# Designing an antibody Fv against a DUF5655 domain-containing protein

Target, a DUF5655 domain-containing protein: MAQQRPASAESTPEQVFSNSPERLRIYEAVGRALSGAVPATVHTTISQVAFRNRRGFAYVWNPRRHLKTDVPAVLSIVLPRRLESSRFKEIVHPSPGVWMHHLELRTVEDIDDEVAGWLEEAFAAAG

Starting Fv, with heavy (HC) and light (LC) chains each numbered sequentially: VH: QVQLQQSGTELKKPGASVKISCKATGYKLEVHDMEWIKQRPGHGLEWIGEINIEIVFTNYNENFKGKATFTANTSSNTVYMQLSSLTSEDSAVYYCARGNGEVGLDYWGQGTLVTVSA VL: DIVMTQSQKFMSTSVGDRVSVTCKASQNVYNEVAWYQEKPGQSPKTLIYSASNRFSGVPDRFTGSASGTDFTLTITNVQSEDLAEYFCQQYKGYPLTFGGGTKLEIK

Structure prediction before any mutation:
């Protein structure tokens, strides 16, 4: 008999990424980039995996659950400033001092030193 | 004990706008997507779009881009949908419903009737 | 867009009967189909998810099944409170789409 998954409050990264090895490898690479640099905590919901300092500063989610897309994962980075990079699919400014940057991730190699630097800055700003 | 409580009936003139609220109790808005559904007699149910507050993401049905706009107030645990430039085609009952990737839509609001007439 | 077709708009049955409401998807949606019940004057309620799983509190007399792109909601031992409109919905892809509805009348 298969083990029942909790309804909503206790989600897993496997659920978020539809048990896709490709998507999970990318998510795990984000985790590795962060764990080597900053002591973020992790909170998983039905829709995304959140990385937190005092507040959430980075999120990895499965865009195929929301959009017609072949992109395996999106990394969303919160900063108090707008980053100057063409790499972001979308940058949203929902409130003063909050800029959300959506970065499409197609391979683990997309998580490079530039991305790691953005994540370190975001972690520090979320303290 | 999840509940979605919507604001009341709206009577509007063509060209006006309306803002419908959906207050969630029994859970925090951040942990689920919120979906919006339009129901007109003879036209069935039509998905308007969704909002995910935590990642700041909205996704609108192409038919409602420019018509519907979603916002939220996390301190009151409430999502809003604004409909702009109302016409008689916007007369409908509007539902908010909680998204659950495994279940589709698990809980529904009671609906908000919007009537647009000259 | 994925089209969900409920070919019967109205159905009539009697208390104690068995009735089946059908829904056809225009393309493969796997098991990502839900069924909703809308009773007169009430908002929709979730009956079935993942094509065949009952949502919490739904009586055993409601069952969902699938064959390819054909989805069926079966109500056995129909009760007078089953008077409602029934909608299928796919959540495999976006936009999310609903069947046109089937109104069940109890005679």
């Amino acid at each position: 008999m298969a083990q029942q998954r909790p309804a909503s409050a206790e989600s897993t990264p496997e659920q978020v990424f539809s048990n896709s090895p490709e998507r999970l490898r990318i998510y795990e690479a984000v985790g590795r980039a962060l764990s080597g640099a900053v002591p973020a905590t992790v909170h998983t919901t039905i829709s995304q995996v959140a990385f937190r300092n005092r507040r959430g500063f980075a999120y990895v989610w499965n865009p195929r659950r929301h959009l017609k897309t072949d992109v395996p994962a999106v990394l969303s980075i919160v900063l108090p400033r707008r980053l100057e990079s063409s790499r972001f699919k979308e940058i949203v400014h929902p409130s003063p001092g909050v800029w959300m940057h959506h970065l499409e991730l197609r391979t683990v190699e997309d998580i490079d030193d530039e991305v790691a630097g953005w994540l370190e800055e975001a972690f520090a700003a979320a303290g | 004990q999840v509940q979605l409580q919507q604001s009341g009936t709206e009577l509007k003139k063509p060209g006006a706008s309306v803002k419908i609220s959906c207050k969630a109790t029994g859970y925090k808005l951040e942990v689920h997507d919120m979906e919006w559904i339009k129901q007109r007699p003879g036209h069935g149910l039509e998905w308007i779009g969704e909002i995910n507050i935590e990642i700041v993401f909205t996704n609108y049905n192409e038919n409602f881009k420019g018509k519907a706009t979603f916002t939220a107030n996390t301190s009151s645990n409430t999502v809003y949908m604004q409909l702009s430039s109302l016409t008689s085609e916007d007369s409908a009952v509007y539902y908010c419903a909680r998204g659950n990737g495994e279940v589709g839509l698990d809980y529904w609001g009671q609906g908000t009737l919007v009537t647009v007439s000259a | 867009d994925i089209v969900m077709t409920q070919s019967q708009k109205f159905m009539s049955t009697s208390v104690g009967d068995r009735v089946s409401v059908t829904c056809k998807a225009s393309q493969n949606v796997y098991n990502e189909v839900a069924w909703y019940q809308e009773k007169p004057g009430q908002s929709p309620k979730t009956l079935i998810y993942s094509a065949s799983n009952r949502f919490s509190g739904v009586p055993d007399r409601f069952t969902g099944s699938a064959s390819g792109t054909d989805f069926t909601l079966t109500i056995t031992n129909v009760q007078s409170e089953d008077l409602a409109e029934y909608f299928c919905q796919q959540y495999k892809g976006y936009p999310l789409t609903f069947g046109g509805g089937t109104k069940l009348e109890i005679k």

Every structure and change in binding described here is a computational prediction, unconfirmed by measurement.

## Round 1: HC V56A

HC V56, in CDR-H2, rests against target V92, P94 and M100 and makes a backbone hydrogen bond with target H102. Introducing V56A is predicted to raise binding, so this variant becomes the parent sequence, on which further substitutions are made.

Alanine keeps all these contacts, and HC E54 gains a salt bridge to target R52. The smaller side chain may let the loop settle more comfortably.

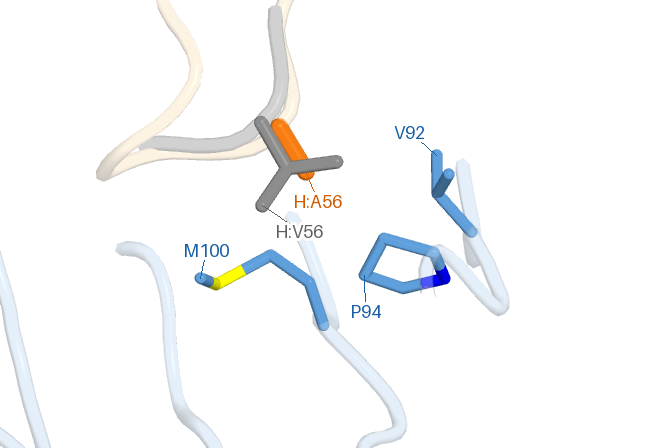
HC V56A, with the old side chain in gray, the new one in orange, and target V92, P94 and M100 in blue. Only one of the repeated predictions is pictured each time, with dashes for its possible hydrogen bonds; some don't hold up in repeat predictions, and the text doesn't count them.

## Round 2: HC G101H

HC G101, in CDR-H3, only grazes target I46 and R65. In silico, the G101H variant's affinity improves over the parent sequence, and the substitution is kept.

Histidine lies against target R65 and hydrogen bonds to it, probably filling space that glycine leaves empty. The Fv shifts, bringing HC Y27 to target S8 and HC V31 to target T45. HC A56 loses target V92, and LC D1 loses its salt bridge to target K68.

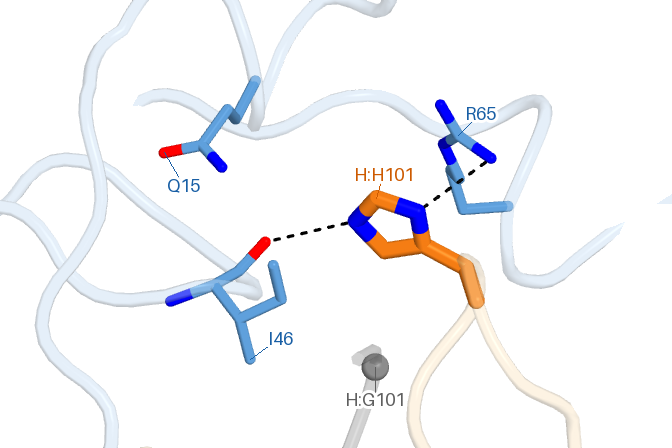
HC G101H beside target Q15, I46 and R65.

## Round 3: HC H32Y

HC H32, in CDR-H1, touches target A9 and I46. Carrying H32Y, the modelled complex appears more stable, and tyrosine joins the parent sequence.

The larger ring covers target T45 and I46, which may suit this surface better. HC E102 now meets target Q15 and LC E32 forms a salt bridge with target R65, while HC Y27 leaves target S8.

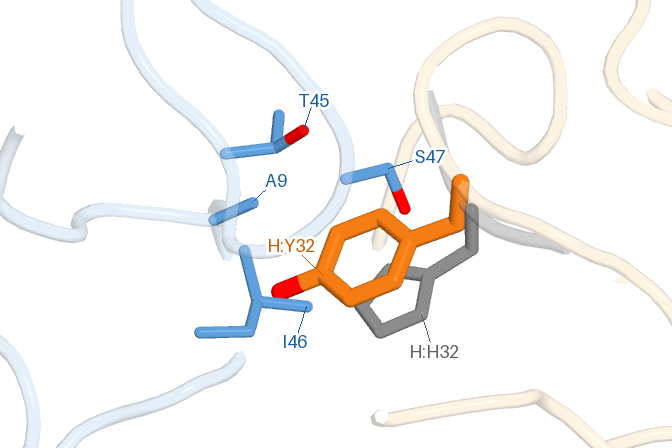
HC H32Y with target A9, T45, I46 and S47.

## Round 4: HC A56D

HC A56 sits against target P94 and M100, with a backbone hydrogen bond to target H102. Introducing A56D is expected to lower binding sharply, so alanine stays.

Aspartate retains only the contact with target P94, and the Fv moves, loosening CDR-H1 and CDR-H3. A carboxylate is costly to strip of water, and this nonpolar patch probably offers nothing in return.

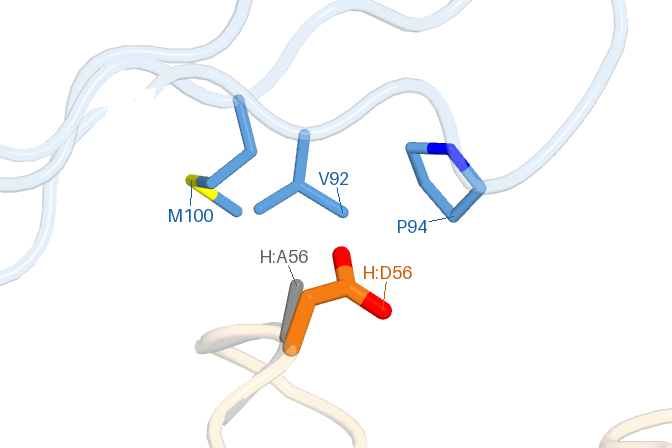
HC A56D near target V92, P94 and M100.

## Round 5: HC N100Y

HC N100, in CDR-H3, leans on target I46. The N100Y variant's computed affinity declines steeply relative to the parent sequence, and it is dropped.

Tyrosine reaches target P6 as well as I46, but the Fv shifts, HC V31 loses its backbone hydrogen bond to target T45, and HC E102 leaves target I46. The ring may be too bulky to fit without displacing its neighbours.

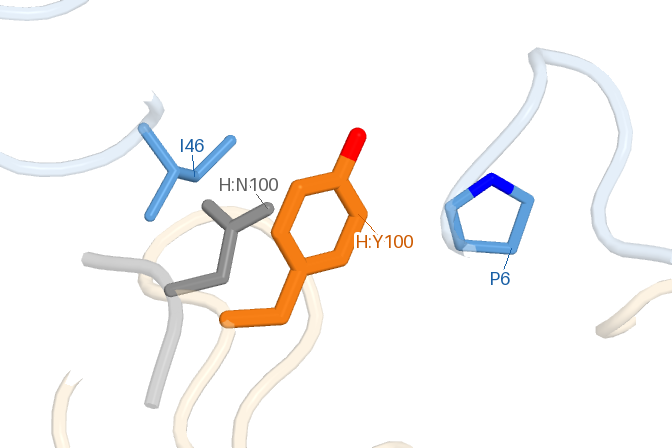
HC N100Y beside target P6 and I46.

## Round 6: HC H101Y

HC H101 now touches target V16, I46 and R65, hydrogen bonding to R65 and the Q15 backbone. With H101Y, the modelled complex appears less stable, so histidine remains.

Tyrosine keeps the bond to target Q15 but loses the bond to R65 and the contact with V16. HC E102 also slips off target Q15 and I46, suggesting that the longer ring disturbs the loop.

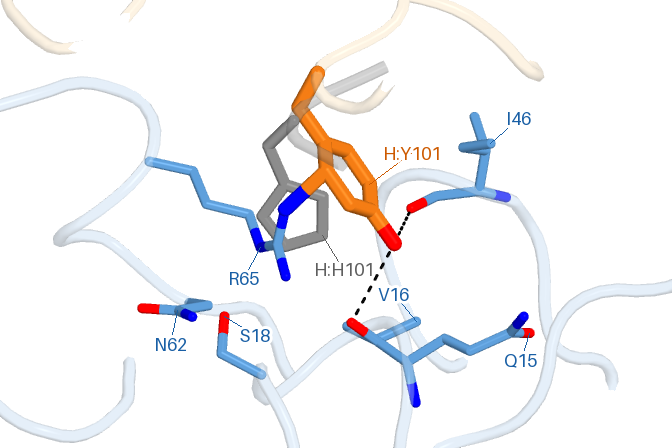
HC H101Y among target Q15, V16, I46 and R65.

## Round 7: HC N100V

HC N100, which contacts target I46, now becomes valine. Introducing N100V is predicted to lower binding greatly, and the parent sequence stands.

Valine still touches target I46, yet HC E102 loses target Q15 and I46, and the salt bridge from LC E32 to target R65 breaks. Size alone cannot explain both this result and tyrosine's, so asparagine's shape or polarity may support the loop's conformation.

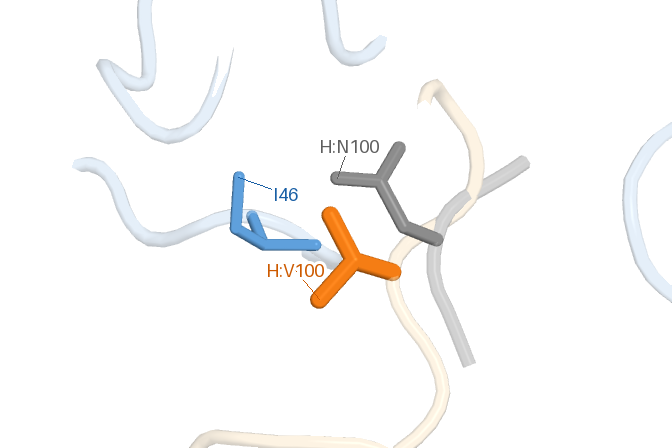
HC N100V next to target I46.

## Round 8: HC I55Y

HC I55, in CDR-H2, nestles among target Q48, Y59 and W61 and has a backbone hydrogen bond with target H102. In silico, the I55Y variant's affinity falls far below that of the parent sequence, so isoleucine stays.

The variant cannot be placed reliably on the target, leaving its contacts unknown. Tyrosine may simply be too large for the site.

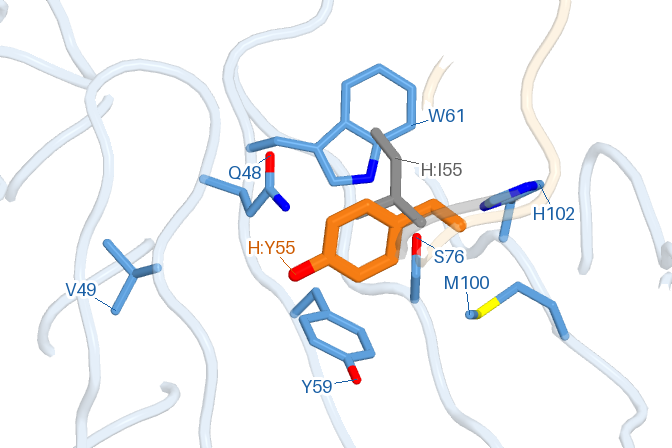
HC I55Y, overlaid on the parent's pose, with target Q48, Y59, W61 and H102.

## Round 9: LC E32K

LC E32, in CDR-L1, forms a salt bridge with target R65. Carrying E32K, the predicted complex appears less stable, and glutamate is retained.

Lysine finds no lasting partner, and the Fv moves, separating HC N100 from target I46 and breaking the bond from HC H101 to target Q15. Reversing the charge probably turns attraction to the arginine into repulsion.

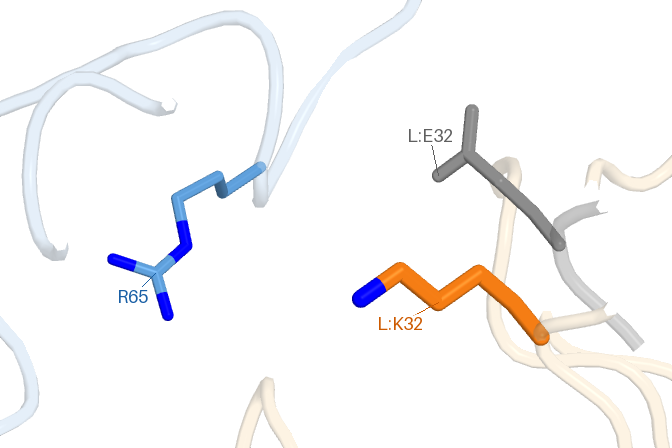
LC E32K with target R65.

## Round 10: LC K92D

LC K92, in CDR-L3, holds its positive charge near that of target R64. Introducing K92D is predicted to raise binding, and the substitution enters the parent sequence.

Aspartate makes both a salt bridge and a backbone hydrogen bond with target R64. The gain most likely comes from replacing a repulsive pair with a complementary one.

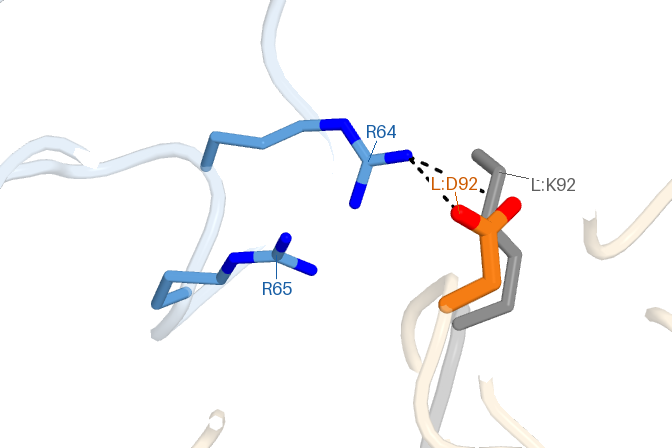
LC K92D beside target R64 and R65.

## Round 11: HC Y107S

HC Y107, in CDR-H3, has no persistent contact with the target. The Y107S variant's computed affinity is on par with the parent sequence, which stays unchanged.

Serine does not engage the target either, so the ring seems to contribute little to the interface.

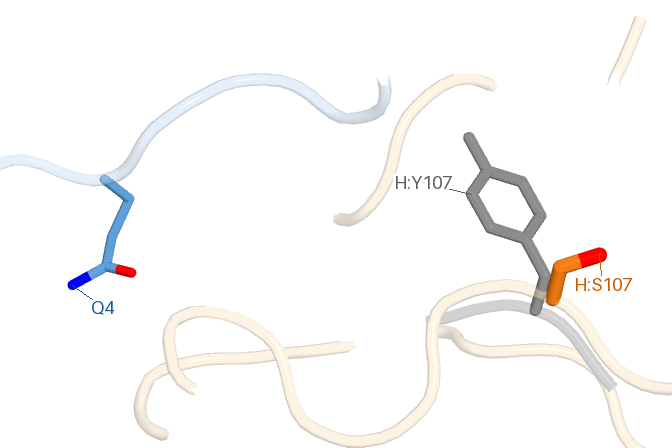
HC Y107S with target Q4.

## Round 12: HC Y107T

The same unengaged HC Y107 now becomes threonine. With Y107T, the modelled complex appears about as stable as before, and the substitution is not adopted.

Threonine brushes target R5, and a shift brings HC V2 to target A7 and LC F55 to target R5. These contacts near the target's N-terminus apparently add little.

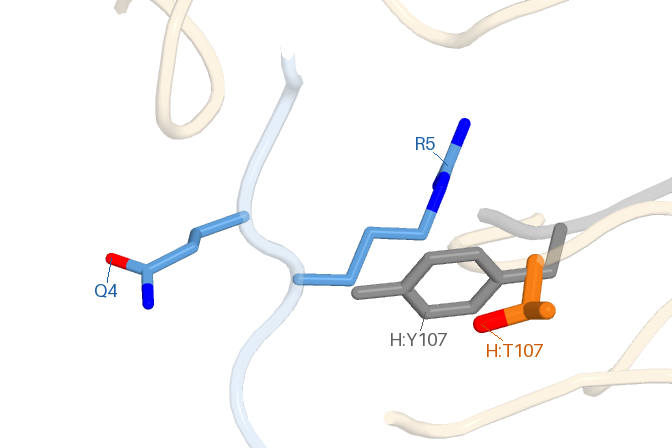
HC Y107T near target Q4 and R5.

## Round 13: HC H101L

In the current parent sequence, HC H101 lies against target I46 and R65 and hydrogen bonds to the Q15 backbone. Introducing H101L is expected to lower binding severely, so it is discarded.

Leucine touches target I46, S47 and R65, with a backbone hydrogen bond to R65, but its side chain cannot bond to Q15. HC V31, Y32 and N100 also lose contacts. Taken with glycine and tyrosine, this suggests a preference for a compact, polar ring.

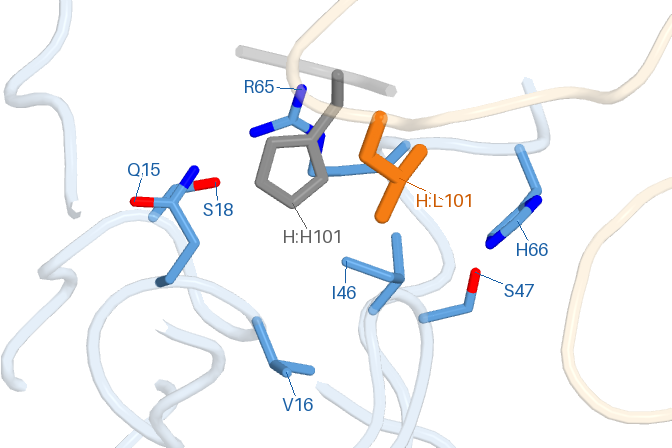
HC H101L among target Q15, I46, S47 and R65.

## Round 14: LC R54L

LC R54, in CDR-L2, has no regular partner on the target. In silico, the R54L variant's affinity roughly matches the parent sequence, and arginine remains.

Leucine merely skims target Q4. The position is probably too peripheral for its charge to matter.

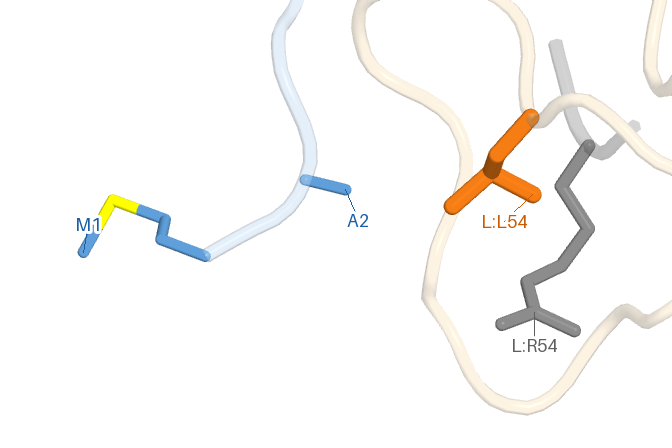
LC R54L with target M1 and A2.

## Round 15: HC F57M

HC F57, in CDR-H2, presses against target W61, H66 and L67. Carrying F57M, the modelled complex appears less stable, so phenylalanine stays.

Methionine keeps target W61 and H66, while HC N59 picks up target L67. HC D33 trades a hydrogen bond with target S47 for one with H66, and HC V31 and Y32 lose contacts with target T45. A flat, rigid ring probably fills this site better than a flexible chain.

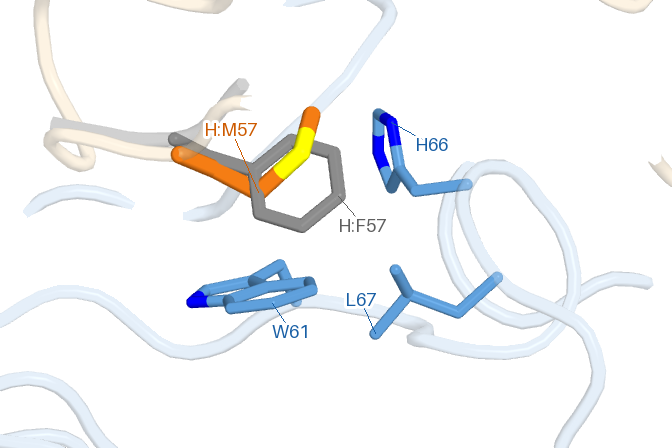
HC F57M beside target W61, H66 and L67.

## Round 16: HC N52T

HC N52, in CDR-H2, hydrogen bonds to target Q48. Introducing N52T is predicted to lower binding, and asparagine is kept.

Threonine touches target H66 instead, perhaps because its hydroxyl cannot reach Q48. CDR-H1 also loses contacts with target T45, and HC H101 loses its bond to target Q15.

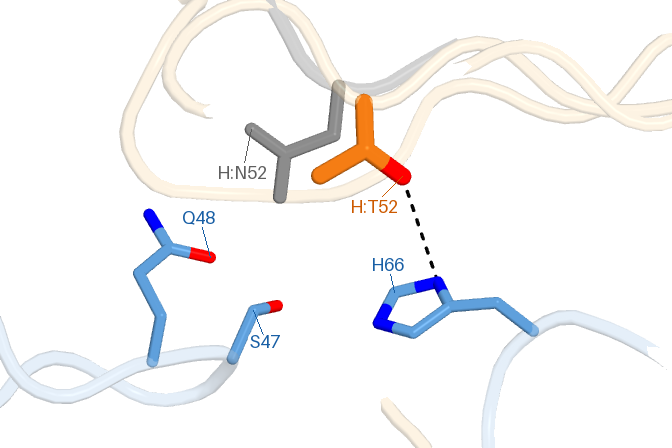
HC N52T near target S47, Q48 and H66.

## Round 17: HC D33S

HC D33, in CDR-H1, holds target S47 through backbone and side-chain hydrogen bonds. The D33S variant's computed affinity declines sharply, leaving the parent sequence unchanged.

Serine hardly reaches target S47, and the Fv shifts, giving up contacts with target T45 and Q15. Aspartate's bonds probably anchor the surrounding loops.

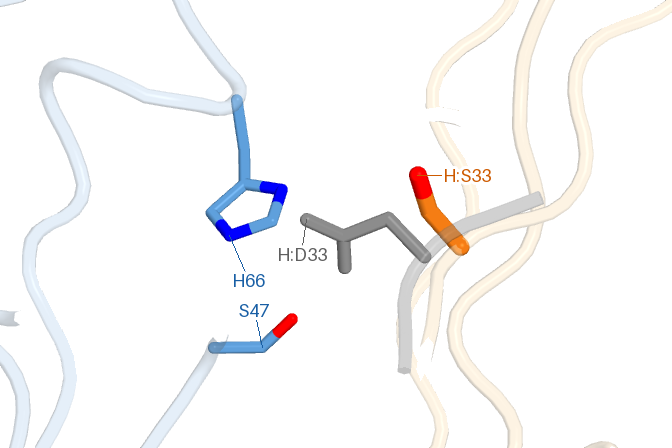
HC D33S with target S47 and H66.

## The final design

The best design carries HC H32Y/V56A/G101H and LC K92D. It is predicted to bind far better than the starting Fv, and its interface is modelled with confidence.

Final sequence: VH: QVQLQQSGTELKKPGASVKISCKATGYKLEVYDMEWIKQRPGHGLEWIGEINIEIAFTNYNENFKGKATFTANTSSNTVYMQLSSLTSEDSAVYYCARGNHEVGLDYWGQGTLVTVSA VL: DIVMTQSQKFMSTSVGDRVSVTCKASQNVYNEVAWYQEKPGQSPKTLIYSASNRFSGVPDRFTGSASGTDFTLTITNVQSEDLAEYFCQQYDGYPLTFGGGTKLEIK

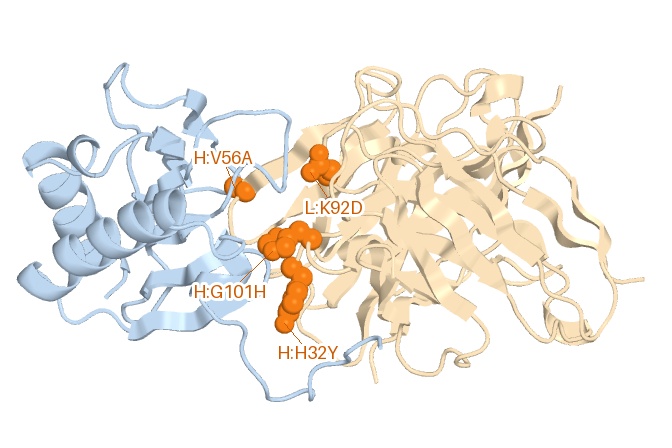
The whole final complex, with the target in pale blue, the Fv in pale orange and the substituted side chains as orange spheres.

## What this target wants from a binder

The predictions favor closely fitted nonpolar side chains in CDR-H2: isoleucine at HC 55 against target Y59 and W61, a small alanine at HC 56 against target P94 and M100, and phenylalanine at HC 57 against target W61, H66 and L67.

Along target T45 to Q48, they favor tyrosine at HC 32 and hydrogen bonds from HC D33 and N52. In CDR-H3, they prefer asparagine at HC 100 beside target I46, and histidine at HC 101 between target Q15 and R65. Acidic residues at LC 32 and 92 complement target R65 and R64, respectively. HC E50, HC N59 and LC Y94 add hydrogen bonds around target R65 and H66, although no round tests them.

The models argue against aspartate at HC 56, tyrosine at HC 55, 100 or 101, nonpolar replacements at HC 100 or 101, shorter polar side chains at HC 33 or 52, and lysine facing the target's arginines. The substitutions tried at the periphery, HC 107 and LC 54, make little predicted difference.